User: The target is large ribosomal RNA subunit accumulation protein YceD from Oxalobacter.

Target sequence: MNSCLIDPFEFCKNNEILEGHIPVSELKRLVSVCADQSGELAWKVSGSLNSHQKPQLLLKVAGHINLVCQRCLDSLAFDLDSTTAVMVAQTEEEADEIEASLDDEEAVEVVVTDGKVEVMDLVEDEALLALPLSARHDVCPDSSLEGQKEKRESPFSVLSELKRKR

Starting minibinder: MERLERNRYRVSVSEYGEFQRRLARRYGREYFIRNDNEIYVRGSPNTTTIYRLDVERDGDYLYVRIRMRVRKRQ

Reply: All structures and effects on binding here are computational predictions, not measurements.

User: What is your verdict on Y9W in the binder?

Reply: Unfavourable; predicted binding goes down. Tyr9 rests against target Leu133 and hydrogen-bonds to its backbone. Tryptophan keeps the packing but loses the bond, which suggests the tyrosine hydroxyl matters.

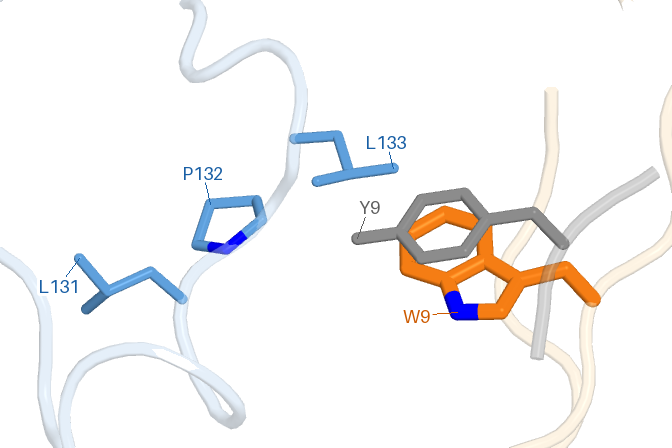
Y9W near target Leu131, Pro132 and Leu133, with the old side chain gray, the new one orange and target residues blue. Dashes in these pictures mark polar contacts in a single prediction; the text goes by what most predictions agree on, which may be fewer bonds.

User: What do you expect from Y9R with R22Q?

Reply: They probably weaken binding. Arg9 finds no stable partner, Gln22 only grazes target Leu133 where Arg22 packs against it, and the binder shifts.

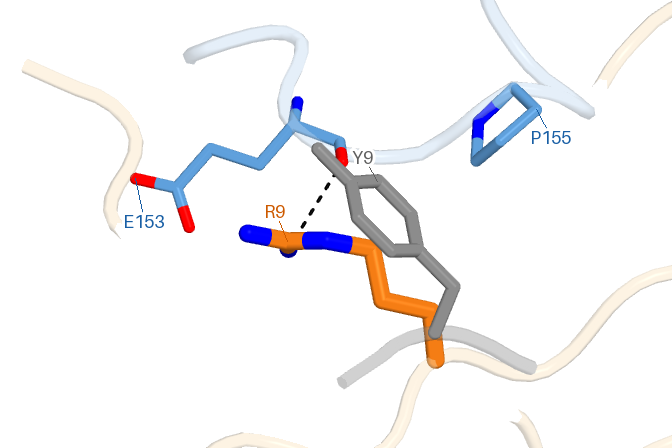
Y9R with target Glu153 and Pro155, the old binder overlaid on the new pose.

User: How does Y9R alone stack up against the parent sequence?

Reply: Far behind it in predicted binding. The binder moves, and Arg9 bonds to the target backbone at Leu129 instead of Leu133. R22Q apparently softens this loss in the previous step, though the contacts do not show how.

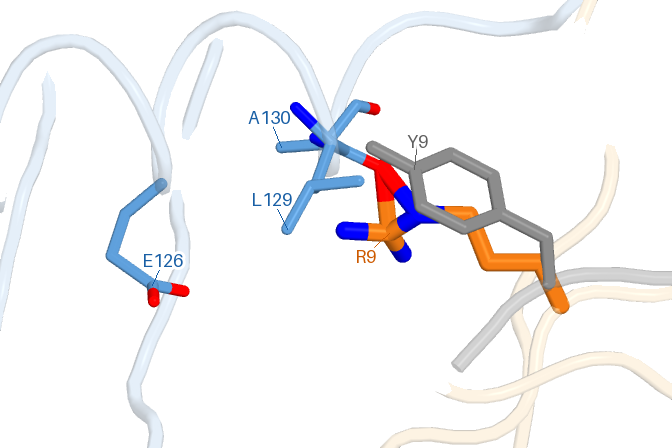
Y9R with target Glu126, Leu129 and Ala130, the old binder overlaid on the new pose.

User: How do you judge R69D?

Reply: Very unfavourable; predicted binding drops sharply. Arg69 forms salt bridges with target Glu92, Asp96 and Glu99 and lies against Ala95 and Val112. Aspartate likely repels this acidic helix, and the binder can no longer be placed reliably.

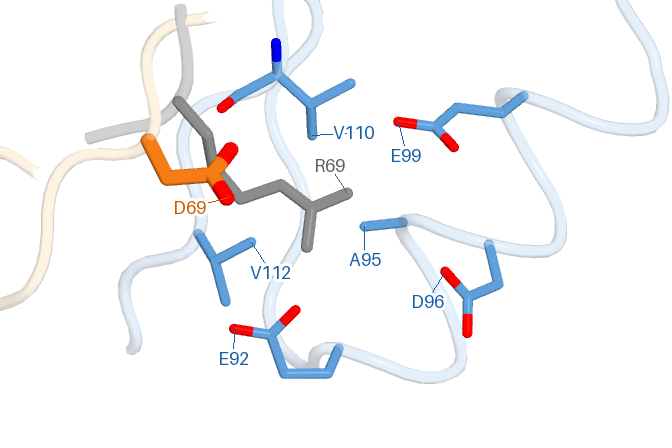
R69D with target Glu92, Asp96 and Glu99.

User: What should K72I do to binding?

Reply: Probably strengthen it, so it enters the parent sequence. Lys72 hardly reaches the target, whereas Ile72 pairs backbone to backbone with target Val112 and contacts Thr113 and Val117. Isoleucine favours strands, which may help extend the pairing.

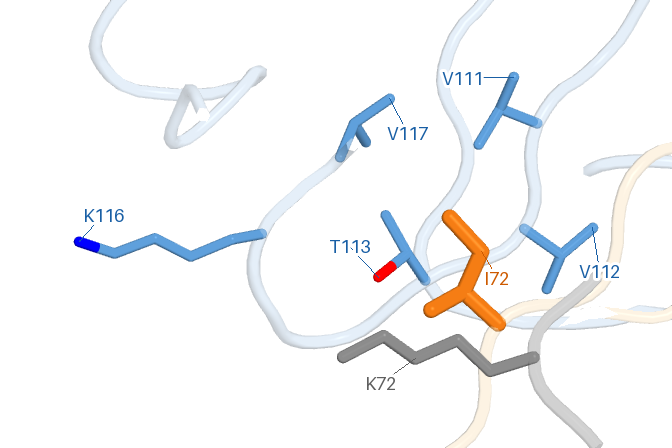
K72I with target Val112, Thr113 and Val117.

User: How does M3 in place of R3, that is R3M, compare with the parent sequence when combined with Y27F?

Reply: The pair is predicted to be ahead, and both carry forward. Met3 trades a hydrogen bond to the backbone of target Ala130 for packing along Ala130, Leu131 and Pro132. Phe27 keeps tyrosine's contacts with target Arg29, Leu128 and Leu129 and adds Asp125. Better nonpolar packing may explain the gain, but neither substitution can be credited alone.

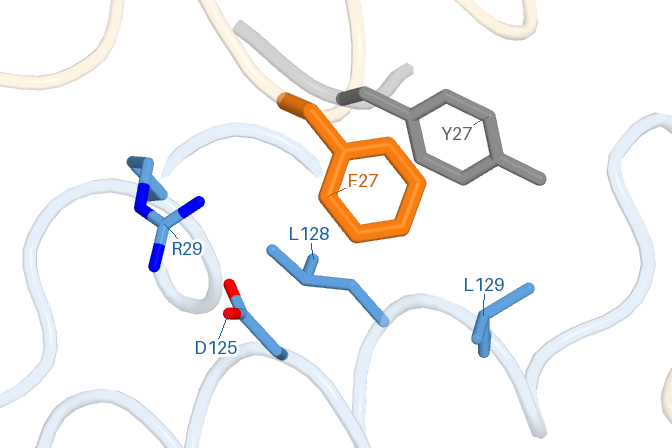
Y27F with target Arg29, Asp125, Leu128 and Leu129.

User: What is the verdict on I72T?

Reply: Unfavourable; computed binding falls. Threonine preserves the backbone bond to target Val112 but loses the packing that Ile72 now has with target Val111, so a nonpolar side chain seems to contribute too.

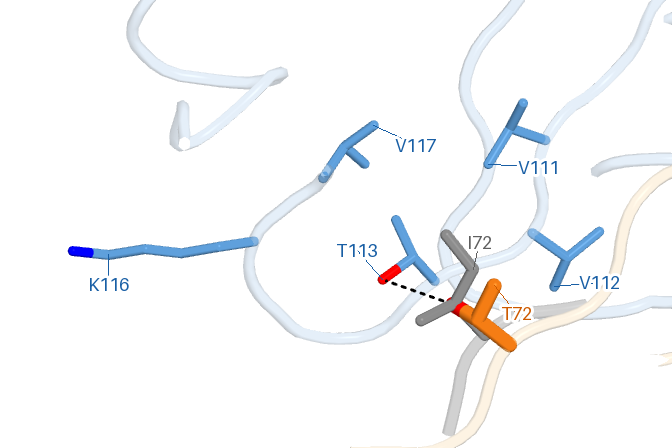
I72T with target Val111 and Val112.

User: What effect do you expect from G43T with I50R?

Reply: Probably stronger binding, and both join the parent sequence. Neither original residue has a lasting target contact. Thr43 just brushes target Arg29, while Arg50 forms a salt bridge with target Glu99. That bridge is a plausible cause, though this step does not isolate it.

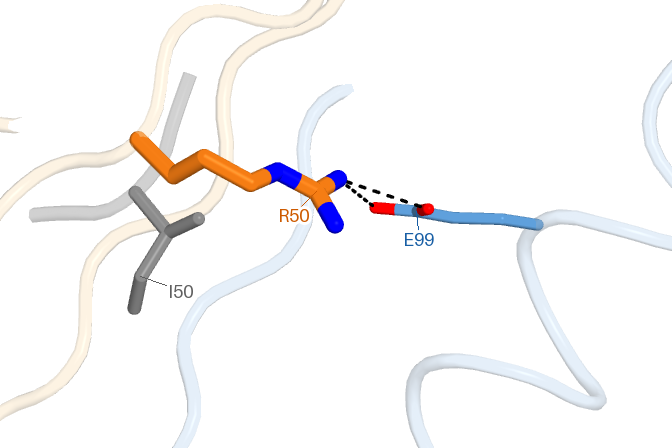
I50R with target Glu99.

User: Where does L62D stand against the parent sequence?

Reply: Roughly level in predicted binding, so it is not kept. Neither leucine nor aspartate engages the target steadily from this strand position.

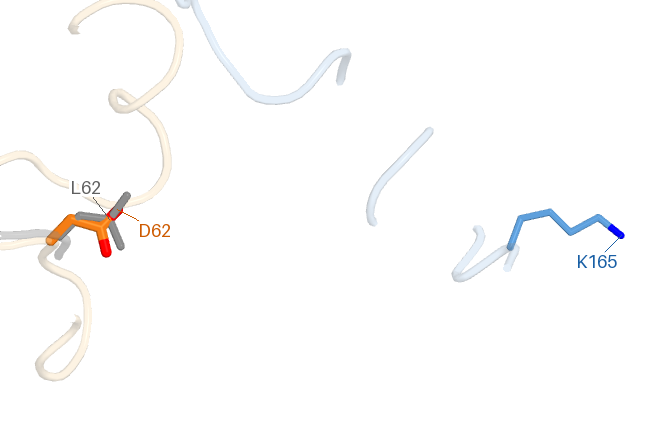
L62D with target Lys165.

User: How do you rate N35L?

Reply: Neutral; modelled binding is flat, and Asn35 stays. This binder loop position holds no consistent target contact with either side chain.

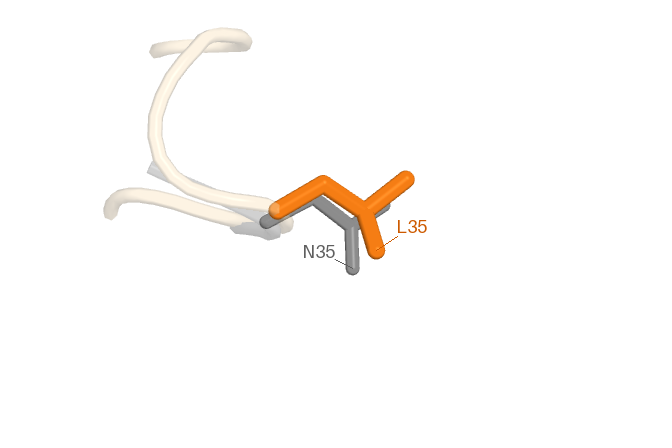
N35L, with no target residue close enough to draw.

User: What, if anything, should R6V do?

Reply: Probably nothing, so Arg6 remains. Valine gives up salt bridges to target Glu109 and Glu126 and a hydrogen bond to Thr84, but still sits against Leu129 and Ala130. Those polar contacts from the binder's loop appear dispensable.

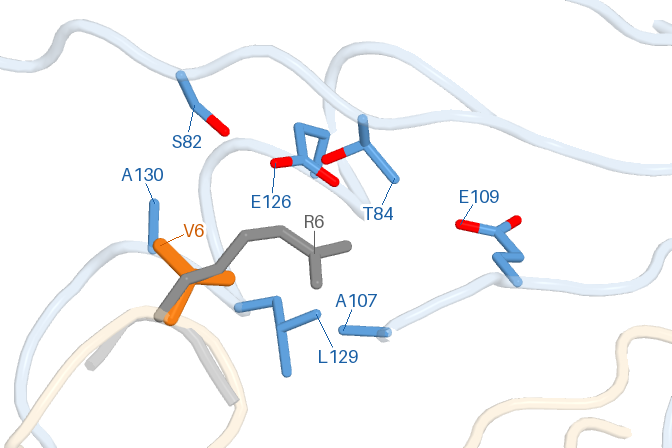
R6V with target Glu109, Glu126, Leu129 and Ala130.

User: How does M3Y with Y16Q stack up?

Reply: About level with the parent sequence in the predictions, and neither is adopted. Tyr3 retains target Pro132 and exchanges methionine's other packing for a bond to the backbone of target Ala130, perhaps an even trade. Binder position 16 has no stable contact before or after.

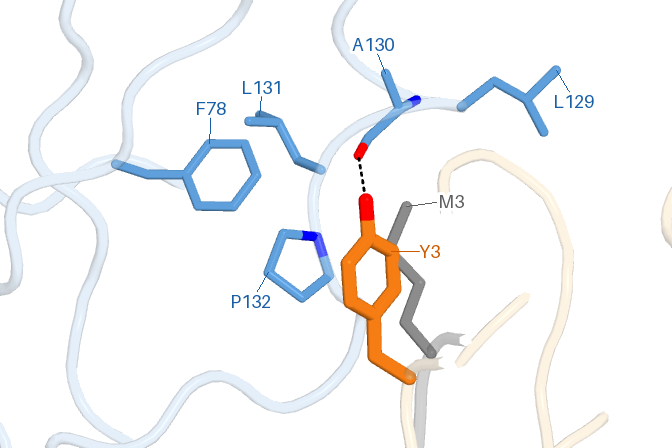
M3Y with target Ala130, Leu131 and Pro132.

User: What verdict do you give R65N with R69Y?

Reply: Very unfavourable; predicted binding falls steeply. Asn65 loses arginine's bond to the backbone of target Asp104. Tyr69 replaces the salt bridges to the target's acidic helix with a hydrogen bond to Glu99, and the binder shifts. Losing the charge at 69 fits the R69D result, but either substitution could contribute.

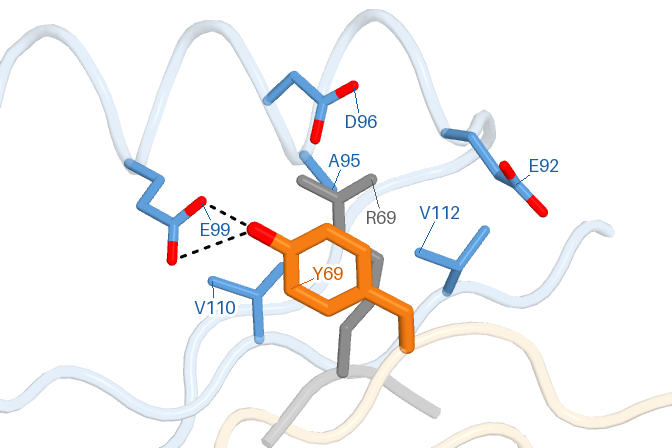
R69Y with target Glu92, Asp96 and Glu99.

User: What do you expect Y51F to do?

Reply: Probably strengthen binding, and it becomes part of the parent sequence. Tyr51 has no settled target contact, and Phe51 only skims target Leu129, which binder Met68 now also contacts. Removing the hydroxyl may suit this nonpolar patch, but other packing is lost, so the contacts explain little.

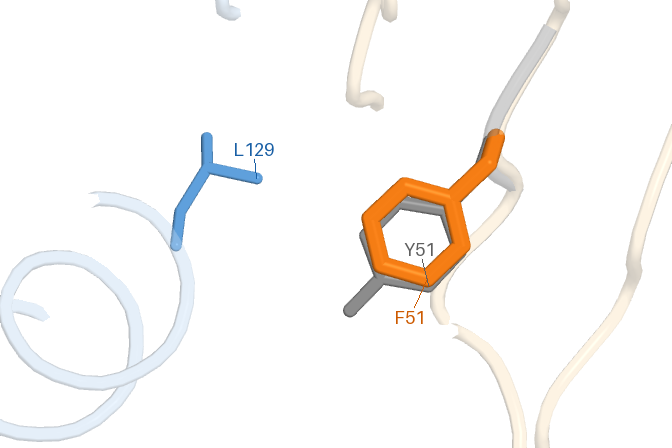
Y51F with target Leu129.

User: How does N7P compare with the parent sequence?

Reply: Behind it in computed binding. Asn7 leans on target Ala107, which proline scarcely reaches, and binder Met3 loses target Leu131 and Pro132. Proline's rigid backbone may distort the binder's loop.

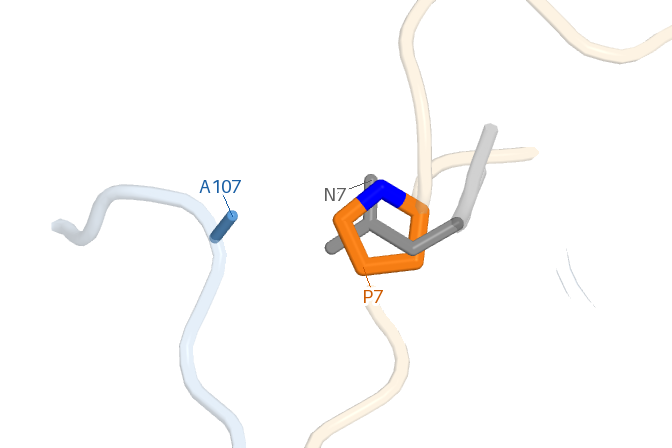
N7P with target Ala107.

User: What is your call on L23I?

Reply: Neutral; predicted binding is unchanged, so Leu23 stays. From the binder's helix, isoleucine meets target Leu133 more fully than leucine does, but binder Ile66 loses target Leu129, possibly offsetting this.

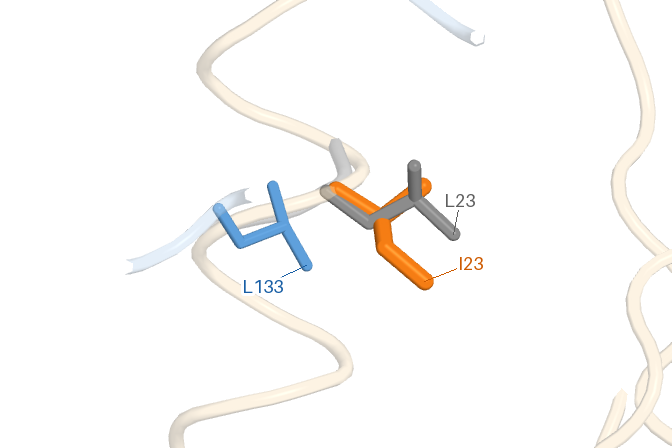
L23I with target Leu133.

User: What should R6V with F27E do to binding?

Reply: Probably weaken it greatly. The binder shifts, and Val6 keeps only a glancing contact with target Leu129. Glu27 gains a salt bridge to target Arg29, but loses phenylalanine's packing against Leu128 and Leu129 and brings a negative charge near target Asp125. Since R6V alone is neutral in an earlier parent sequence, F27E is the likelier cause.

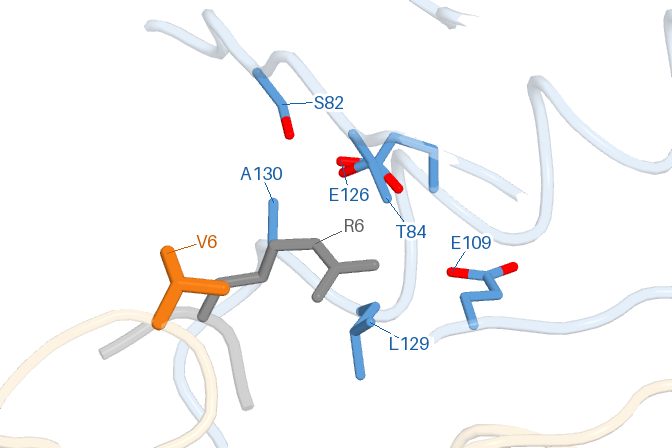
R6V with target Thr84, Glu109, Glu126 and Leu129.

User: Which design is best overall?

Reply: The one carrying R3M, Y27F, G43T, I50R, Y51F and K72I. It is predicted to bind far better than the start, with a confidently modelled interface.

Its sequence: MEMLERNRYRVSVSEYGEFQRRLARRFGREYFIRNDNEIYVRTSPNTTTRFRLDVERDGDYLYVRIRMRVRIRQ

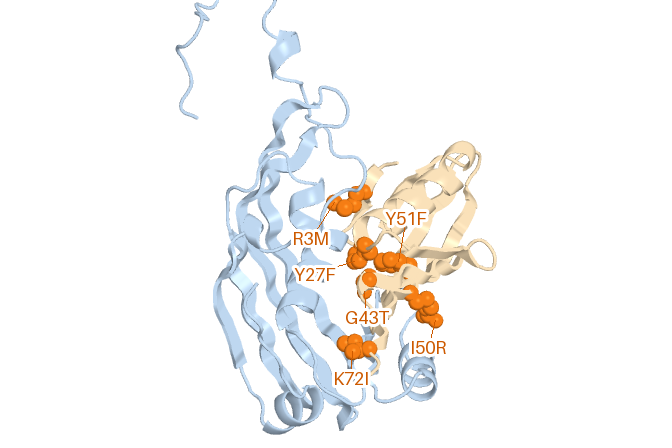
The final complex, with the target pale blue, the binder pale orange and side chains that differ from the start as orange spheres.

User: What does this target want from a binder?

Reply: The predictions favour a binder strand, Met68 through Ile72, that pairs with the backbone of target Val110 and Val112, with isoleucine preferred over lysine or threonine at 72. Beside it, they favour positive charge facing target Glu92, Asp96 and Glu99, supplied by Arg69 with support from Arg50 and Arg52.

The target stretch from Leu128 to Leu133 suits nonpolar side chains and hydrogen-bond donors for its backbone. On the binder, that means tyrosine at 9, phenylalanine at 51, and Met3 together with Phe27, while Arg26 adds bonds to that backbone. Binder position 6 tolerates valine despite the lost salt bridges.

The predictions argue against tryptophan or arginine at binder position 9, proline at 7 and aspartate at 69, and probably also against tyrosine at 69 and glutamate at 27.